# Mutations at the Interface with a DUF2116 Family Zn-Ribbon Protein

Our target is the DUF2116 family Zn-ribbon domain-containing protein from Campylobacterota, and the binder is a small helical protein.

Target sequence: MSHCPFCKKKIAMSKAFCSRNCKENYFQLISIQVPKPFLKRIFVFCSHEEREKEIEKFANRHGWRLDLLKNKIDELAIDYGYRKEN

Starting binder sequence: GLSDKEARRLIREFRRKIFRAEKKYIILIKIKDPKEKEEFGEALIKEVNVLMADIFEAILLTRNKKLKRQLKILQAEAKDVHDMVVEIWEQQ

The two are predicted to dock like this:
């Protein structure tokens, strides 16, 4: 037995992913890179509304799902000190 | 896993899709209407992302080392197309 890298469900050893959706989402997850200057700009120099628009534009320009990008940005914001863990 | 026959078939398919994407990139850079260019570019980037994910899966499932190397080269070529489209947005 192996596990789907994205959803963690058990799958046959002959498979890499449980579905096309999981394959595409996992590939986006490992492909998302957020430049440090972009993070600084959206957290230091943008209002909340401007930041949301910039993130949406960035996602569209790379063809990434907005929710996956937002999750990555949230993680990096904590890592770089722009936000605090709760 | 993929047999050698299945992997060779996919390699031919991926090469064709990469050539198609490269031709679409050439069309994209010639589009003058900003709205048409944005729509075409967004569609192309999504197409290339799907192609890269499909190549990634084929790499994971291919056991033959020579065929796996060929697939990795194709993934790099698809990544180049993705990066070229992203570069257009950064110039605007």

Everything here, structures and outcomes alike, is computed; none of it has been measured in an assay.

## p.Glu42Gln/p.Ile73Thr

The predicted affinity conferred by p.Glu42Gln/p.Ile73Thr exceeds that of the running best, which at this point is the starting design. Position 42 is on the binder's helix 2, where Glu42 only grazes the target's Asn60. Gln42 hydrogen-bonds to the backbone of Asn60 instead. Position 73, on helix 3, has no steady target contact before or after. The new hydrogen bond is a plausible reason for the gain, though the two mutations are not tested apart. Both are carried forward.

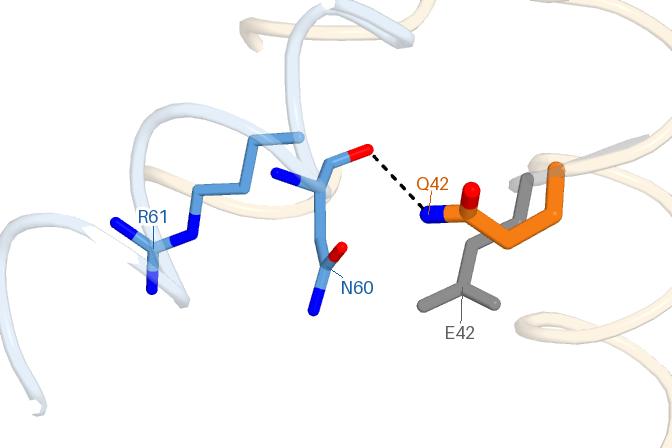
Close-up of p.Glu42Gln, with the old side chain in gray, the new one in orange and the target's Asn60 and Arg61 in blue. Only one of the repeated predictions is pictured each time, with dashes for its possible hydrogen bonds; some don't hold up in repeat predictions, and the text doesn't count them.

## p.Leu60Gln/p.Val86Lys

The predicted outcome of p.Leu60Gln/p.Val86Lys for engagement of the target is a large loss. On helix 2, the binder's Leu60 rests against the target's Ala16 and Phe17. Gln60 keeps only a faint touch on Ala16. On helix 3, Lys86 still lies against the target's His62, as Val86 does.

Elsewhere, the binder's Glu38 gains a salt bridge with the target's Arg61, but Gln42 swaps its hydrogen bond for a looser contact with Asn60, and His82 leaves His62. A polar Gln is probably a poor replacement for Leu beside Phe17, although Lys86 may share the blame. The running best stays as it was.

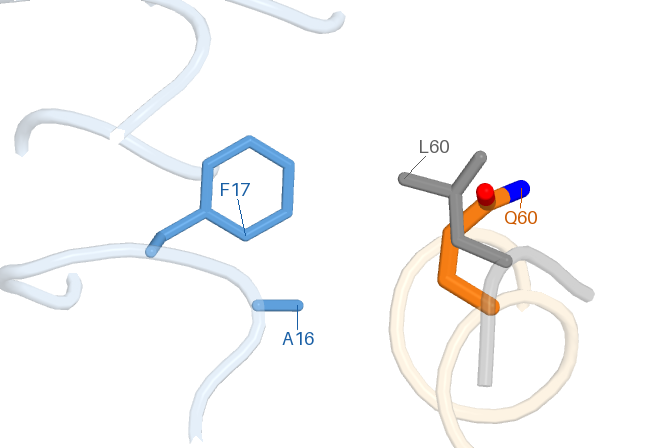
Close-up of p.Leu60Gln, with the target's Ala16 and Phe17.

## p.Ile45Ala

Binding after p.Ile45Ala is predicted to be stronger. This is a single mutation on helix 2, so the result belongs to it alone. Ile45 sits against the target's His62, and the much smaller Ala45 still does.

The larger changes are next door. The binder's Glu38 now forms a salt bridge with the target's Arg61, and Lys46 settles against Gly63. Gln42 trades its hydrogen bond for side-chain contact with Asn60. Perhaps the smaller residue lets its neighbors sit better. Ala45 joins the running best.

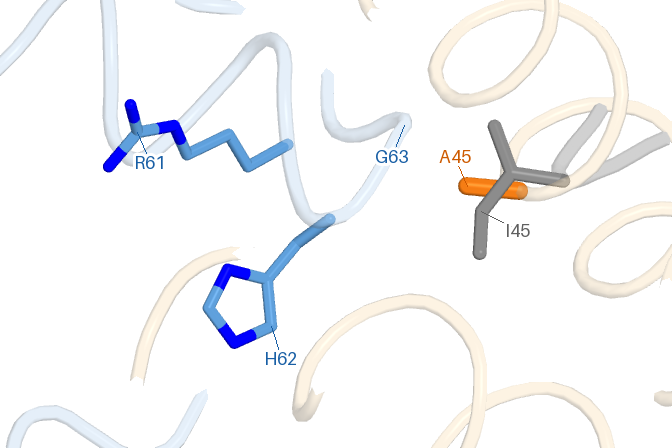
Close-up of p.Ile45Ala, with the target's Arg61, His62 and Gly63.

## p.Lys46Asp

The predicted affinity conferred by p.Lys46Asp trails that of the running best by a wide margin. Lys46, on helix 2, lies against the target's Gly63. With Asp46 the model no longer gives a placement we can trust, so there are no new contacts to compare.

The mutation turns a long, positive side chain into a short, negative one. Either change could matter, but one contact with a glycine does not tell us which. Lys46 stays.

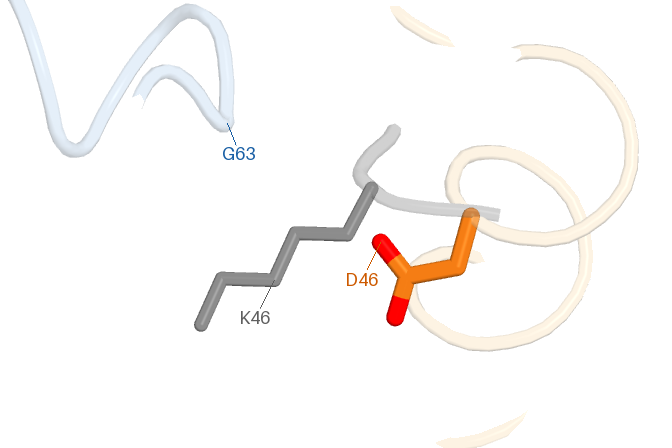
Close-up of p.Lys46Asp, with the target's Gly63.

## p.Ala53Arg

The predicted outcome of p.Ala53Arg for engagement of the target is a large loss. Ala53 is on helix 2, tucked against the target's Glu24 and Phe27. On charge alone, Arg might look attractive here, since Glu24 is negative.

The prediction goes the other way, and the complex loses any reliable placement. The likeliest reason is size: Arg is far bulkier than the Ala it replaces. This mutation is tested alone, so the loss is its own. The running best keeps Ala53.

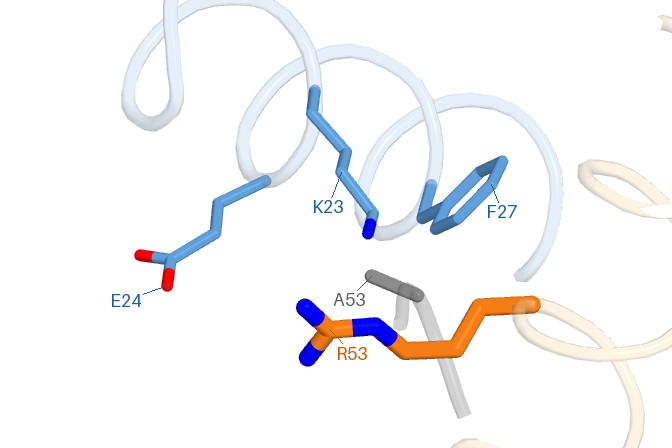
Close-up of p.Ala53Arg, with the target's Lys23, Glu24 and Phe27.

## p.Ala53Lys/p.Gln75Ile/p.Gln92Trp

Binding after p.Ala53Lys/p.Gln75Ile/p.Gln92Trp is predicted to be much weaker. Position 53 is again the one with firm contacts, to the target's Glu24 and Phe27. Gln75, on helix 3, has a marginal contact with Phe27, and Gln92, in the binder's terminal loop, has one with Arg61.

The model does not settle on a dependable complex, so we cannot follow what the new side chains do. Lys, like Arg, is long and positive, and its bulk may be the problem at position 53. The other two mutations could contribute. None is kept.

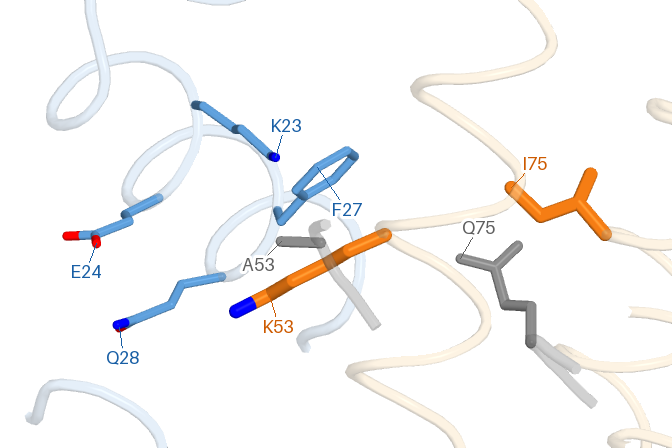
Close-up of p.Ala53Lys and p.Gln75Ile, with the target's Lys23, Glu24, Phe27 and Gln28.

## p.Lys35Glu/p.Met52Arg/p.Trp89Leu

The predicted affinity conferred by p.Lys35Glu/p.Met52Arg/p.Trp89Leu exceeds that of the running best. Position 35, on helix 2, has no steady target contact with either residue. Position 52, on the same helix, touches the target's Phe27 both as Met and as Arg.

On helix 3, Trp89 and Leu89 both lie against the target's Arg61, but with Leu the binder's backbone at 89 also hydrogen-bonds to Arg61. Glu38 adds side-chain contact with Arg61 to its salt bridge. The firmer hold on Arg61 may explain the gain, but the three mutations arrive together and cannot be ranked. All three enter the running best.

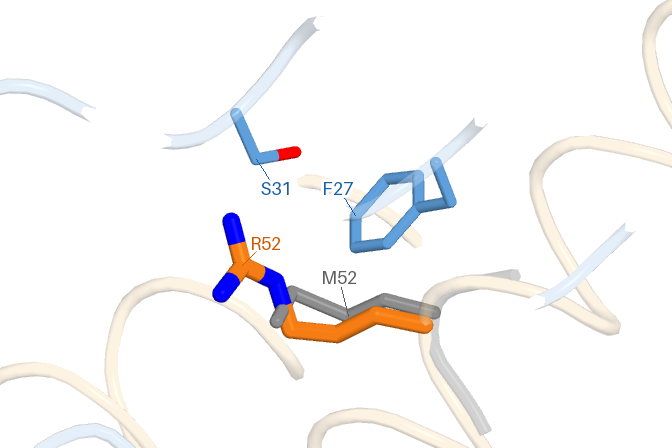
Close-up of p.Met52Arg, with the target's Phe27 and Ser31.

## p.Arg52Glu/p.Ala53Val/p.Leu89Met

The predicted outcome of p.Arg52Glu/p.Ala53Val/p.Leu89Met for engagement of the target is a large loss. In the running best, Arg52 touches the target's Phe27, Ala53 sits by Glu24 and Phe27, and Leu89 holds Arg61.

No trustworthy complex comes out of the model, so the new contacts are unknown. One possible reason is charge: Glu52 puts a negative side chain in the neighborhood of the target's negative Glu24. Val53 is also larger than Ala, and the test does not separate the three. The running best is unchanged.

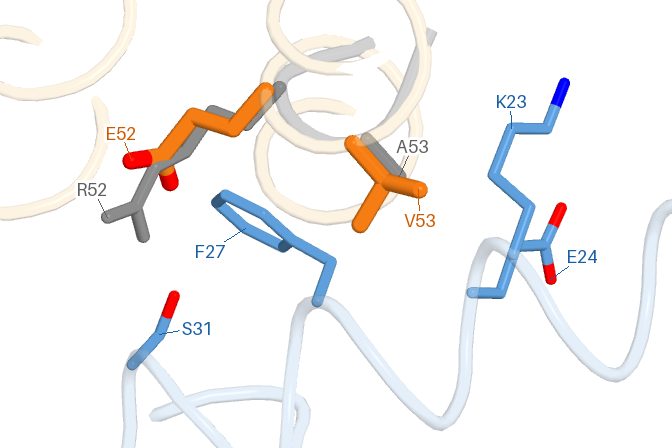
Close-up of p.Ala53Val and p.Arg52Glu, with the variant laid onto the earlier design's pose and the target's Lys23, Glu24, Phe27 and Ser31.

## p.Lys46Gln/p.Arg52Thr/p.Glu57Trp

Binding after p.Lys46Gln/p.Arg52Thr/p.Glu57Trp is predicted to be much weaker. All three positions are on helix 2. Lys46 meets the target's Gly63, and Arg52 meets Phe27. Glu57 touches Phe17 and Lys23 and forms a salt bridge with Lys23.

Again the predicted placement is too uncertain to read. What we can say is that Trp57 has no charge to offer Lys23, so that salt bridge cannot survive. This may be the costliest change, but the set does not prove it. The mutations are dropped.

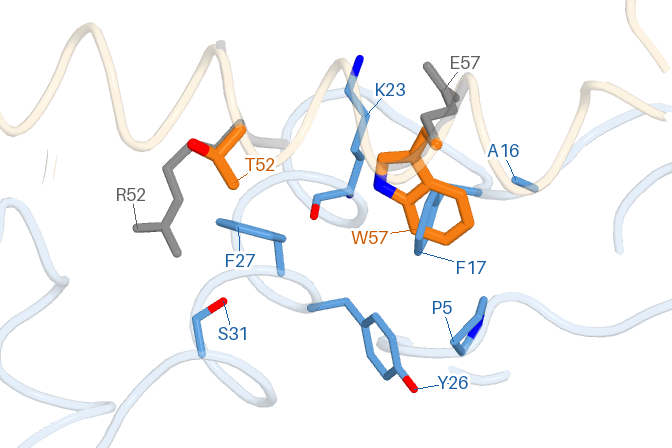
Close-up of p.Glu57Trp and p.Arg52Thr, with the variant laid onto the earlier design's pose and the target's Pro5, Ala16, Phe17, Lys23, Tyr26, Phe27 and Ser31.

## p.Glu38Leu/p.Leu60Tyr

The predicted affinity conferred by p.Glu38Leu/p.Leu60Tyr trails that of the running best by a wide margin. Here the model does show contacts, in a shifted pose. On helix 2, Leu38 still touches the target's Arg61, but the salt bridge made by Glu38 is gone.

Tyr60 hydrogen-bonds to the backbone of the target's Met13 and Lys15 and touches Lys15 and Ala16, yet it gives up Phe17. Gln42 gains hydrogen bonds to the backbone of Asn60 and Arg61, while Ala45 leaves His62 and Lys46 leaves Gly63. The new hydrogen bonds apparently do not make up for the lost contacts. Glu38 and Leu60 remain.

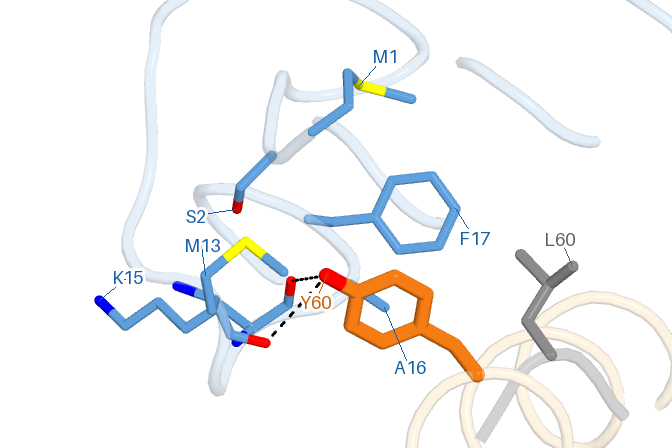
Close-up of p.Leu60Tyr, with the target's Met1, Ser2, Met13, Lys15, Ala16 and Phe17.

## p.Glu38Asp/p.Arg52Trp/p.Glu57Met

The predicted outcome of p.Glu38Asp/p.Arg52Trp/p.Glu57Met for engagement of the target is a large loss. Before the change, Glu38 pairs with the target's Arg61, Arg52 lies on Phe27, and Glu57 pairs with Lys23.

The new complex is not modelled with any certainty. Asp38 keeps the negative charge on a shorter side chain, whereas Met57 removes the charge facing Lys23. Losing that charge is a reasonable suspect, but Trp52 and Asp38 cannot be cleared. The running best holds.

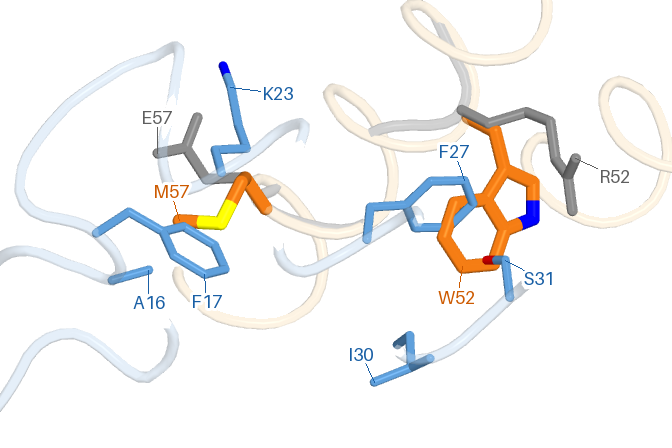
Close-up of p.Glu57Met and p.Arg52Trp, with the variant laid onto the earlier design's pose and the target's Ala16, Phe17, Lys23, Phe27, Ile30 and Ser31.

## p.Val50Arg/p.Leu61Tyr/p.Glu90Tyr

Binding after p.Val50Arg/p.Leu61Tyr/p.Glu90Tyr is predicted to be much weaker. On helix 2, Val50 touches the target's Glu24, and Leu61 rests on Lys15 and Ala16. On helix 3, Glu90 just reaches Arg61 and His62.

The model offers no reliable view of the replacements. Arg50 would bring a positive charge toward Glu24, so charge gives no obvious reason for the loss there. The old contacts do not tell us which mutation is responsible. All three are set aside.

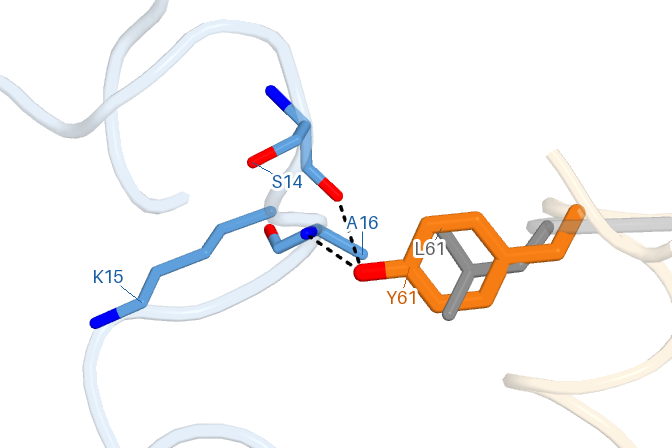
Close-up of p.Leu61Tyr, with the target's Ser14, Lys15 and Ala16.

## p.Ala53Ile/p.Glu57Ile

The predicted affinity conferred by p.Ala53Ile/p.Glu57Ile trails that of the running best by a wide margin. Ala53 sits against the target's Glu24 and Phe27, and one turn along helix 2 Glu57 holds Lys23 and touches Phe17.

With two Ile residues the placement is no longer dependable. Ile57 cannot form the salt bridge with Lys23, and Ile53 is bulkier than Ala. Either could account for the loss. The running best keeps both original residues.

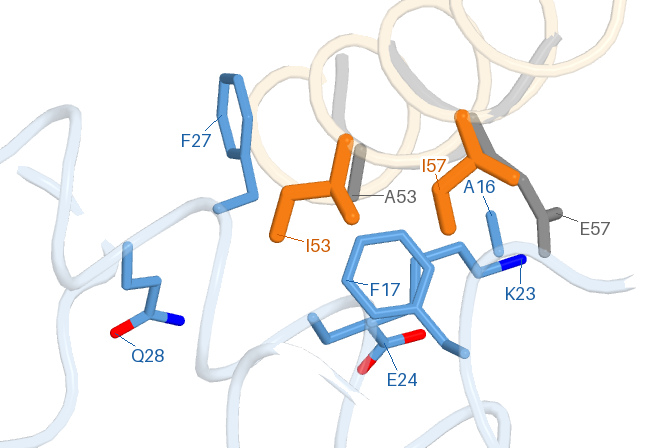
Close-up of p.Glu57Ile and p.Ala53Ile, with the variant laid onto the earlier design's pose and the target's Ala16, Phe17, Lys23, Glu24, Phe27 and Gln28.

## p.Gly1His/p.Asp54Tyr/p.Leu60Val

The predicted outcome of p.Gly1His/p.Asp54Tyr/p.Leu60Val for engagement of the target is a large loss. Gly1, in the binder's opening loop, has only a slight contact with the target's Ser14. On helix 2, Asp54 forms salt bridges with Arg20 and Lys23, and Leu60 rests on Ala16 and Phe17.

We have no reliable contacts for the variant. Tyr54 lacks the negative charge that pairs with two positive target residues, which is the clearest likely cost. Still, the three mutations are tested only as a group. None is carried forward.

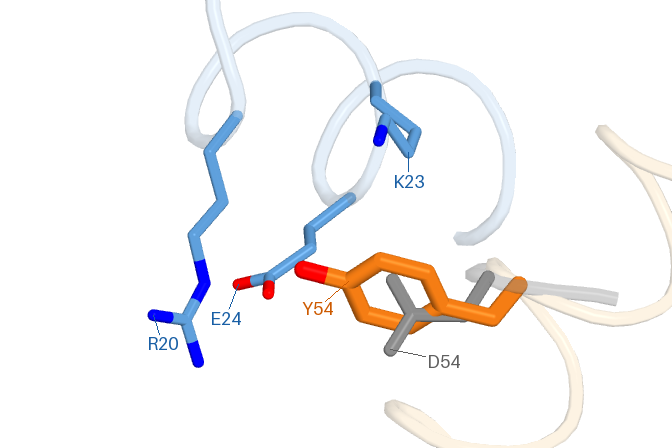
Close-up of p.Asp54Tyr, with the target's Arg20, Lys23 and Glu24.

## p.Glu57Met/p.Leu61Ser

Binding after p.Glu57Met/p.Leu61Ser is predicted to be much weaker. Met57 appears again, this time with a different partner. It replaces the Glu that pairs with the target's Lys23, while Ser61 replaces a Leu lying on Lys15 and Ala16.

The predicted complex is too unsure for a new contact map. Met57 loses the charge, and Ser61 is smaller and more polar than Leu, so both changes plausibly hurt. The running best stands.

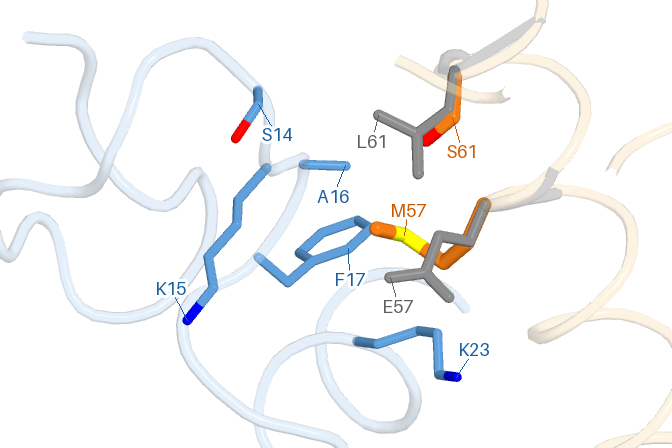
Close-up of p.Glu57Met and p.Leu61Ser, with the variant laid onto the earlier design's pose and the target's Ser14, Lys15, Ala16, Phe17 and Lys23.

## p.Asn49Thr/p.Phe56Pro/p.Leu61Val

The predicted affinity conferred by p.Asn49Thr/p.Phe56Pro/p.Leu61Val trails that of the running best by a wide margin. All three positions are on helix 2. Asn49 hydrogen-bonds to the backbone of the target's His62 and Gly63. Phe56 meets Phe17, Tyr26, Phe27 and Ile30, and Leu61 rests on Lys15 and Ala16.

The model cannot place the variant with confidence. Pro56 removes an aromatic ring from a greasy cluster and tends to disrupt a helix, so it is the strongest suspect, though not an isolated one. The originals stay.

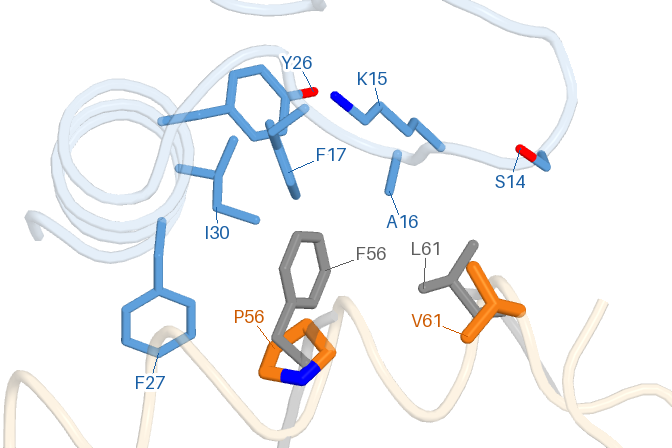
Close-up of p.Phe56Pro and p.Leu61Val, with the variant laid onto the earlier design's pose and the target's Ser14, Lys15, Ala16, Phe17, Tyr26, Phe27 and Ile30.

## p.Lys46Ser/p.Val86Thr

The predicted outcome of p.Lys46Ser/p.Val86Thr for engagement of the target is a loss. On helix 2, Lys46 sits against the target's Gly63, while the shorter Ser46 hardly reaches it. On helix 3, Thr86 stays on His62, just as Val86 does.

The weakened contact at Gly63 is the visible difference and may explain the result, but Thr86 is not ruled out. The running best does not change.

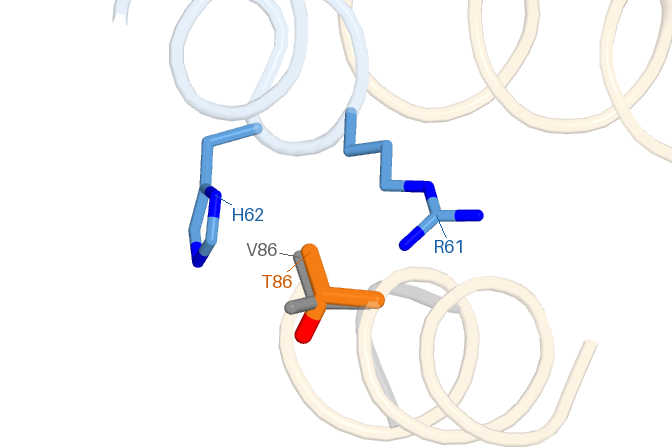
Close-up of p.Val86Thr, with the target's Arg61 and His62.

## p.Leu89Asp

Binding after p.Leu89Asp is predicted to be weaker. This is a single mutation on helix 3, so the loss is its own. An acidic residue beside the target's Arg61 sounds promising, and Asp89 does still touch it.

But the backbone hydrogen bond from position 89 disappears, and Glu38 loses both its contact and its salt bridge with Arg61. Glu90 picks up a salt bridge with Arg61, and Asn49 gains contact with Trp64. It seems that the added negative charge rearranges the partners of Arg61 without a net benefit. Leu89 stays.

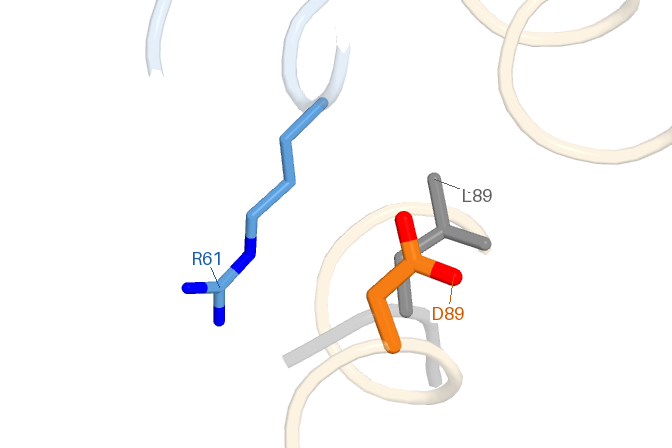
Close-up of p.Leu89Asp, with the target's Arg61.

## p.Gln42Thr/p.Phe56Tyr/p.Val86Pro

The predicted affinity conferred by p.Gln42Thr/p.Phe56Tyr/p.Val86Pro roughly equals that of the running best. On helix 2, Thr42 keeps contact with the target's Asn60 and adds a hydrogen bond to its backbone. Tyr56 touches the same four residues as Phe56: Phe17, Tyr26, Phe27 and Ile30.

On helix 3, Pro86 stays on His62 and also reaches Arg61, while Glu38 loses its side-chain contact with Arg61. Most contacts survive, which fits the level result, though opposing effects could be hidden within the set. With no gain, the running best is retained.

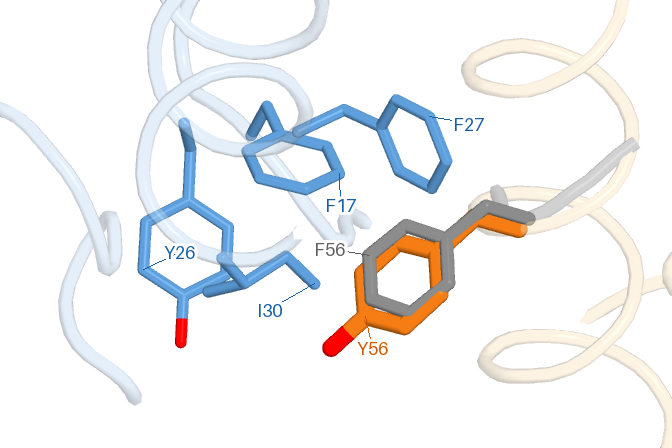
Close-up of p.Phe56Tyr, with the target's Phe17, Tyr26, Phe27 and Ile30.

## The final design

The overall best is the candidate that brings in p.Lys35Glu/p.Met52Arg/p.Trp89Leu, on top of p.Glu42Gln/p.Ile73Thr and p.Ile45Ala. It is predicted to bind far better than the starting design, and its modelled interface is confident.

Final binder sequence: GLSDKEARRLIREFRRKIFRAEKKYIILIKIKDPEEKEEFGQALAKEVNVLRADIFEAILLTRNKKLKRQLKTLQAEAKDVHDMVVEILEQQ

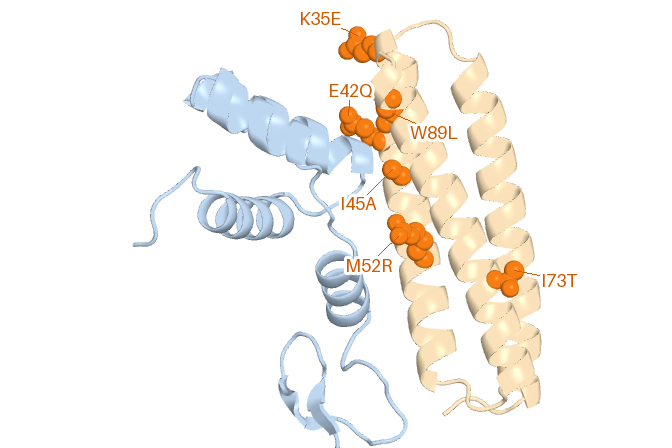
The whole final complex, with the target in pale blue, the binder in pale orange and the side chains that differ from the start as orange spheres.

## What this target wants from a binder

The predictions favor a binder whose helix 2 carries most of the interface, with helix 3 supporting it around the target's Arg61 and His62.

At the greasy end, position 56 wants an aromatic ring against Phe17, Tyr26, Phe27 and Ile30; Phe and Tyr both look acceptable. Positions 60 and 61 appear to want Leu near Ala16, with Phe17 or Lys15 alongside. Every replacement tried at either position comes with a large predicted loss, but always in company.

Next come the charges. Asp54 suits Arg20 and Lys23, and Glu57 suits Lys23. Uncharged replacements at these positions accompany large losses, though never alone. Glu38 suits Arg61, with the same caution. More negative charge near Arg61 is not automatically better, as Asp89 shows on its own; Leu89 is favored there.

Small residues matter too. Keep Ala53 beside Glu24 and Phe27: Arg fails there alone, and Lys, Val and Ile fail in combination. Ala45 beats Ile beside His62 in a clean test. Arg52 is compatible with Phe27, but its own contribution is not isolated.

Finally, keep Lys46 near Gly63, where Asp alone is predicted to be very costly. Asn49 offers useful hydrogen bonds to the backbone of His62 and Gly63. Position 42 suits a polar residue near Asn60, with Gln or Thr both plausible. Position 86 looks more tolerant, since its contact with His62 survives every change tried, but its own effect is never isolated.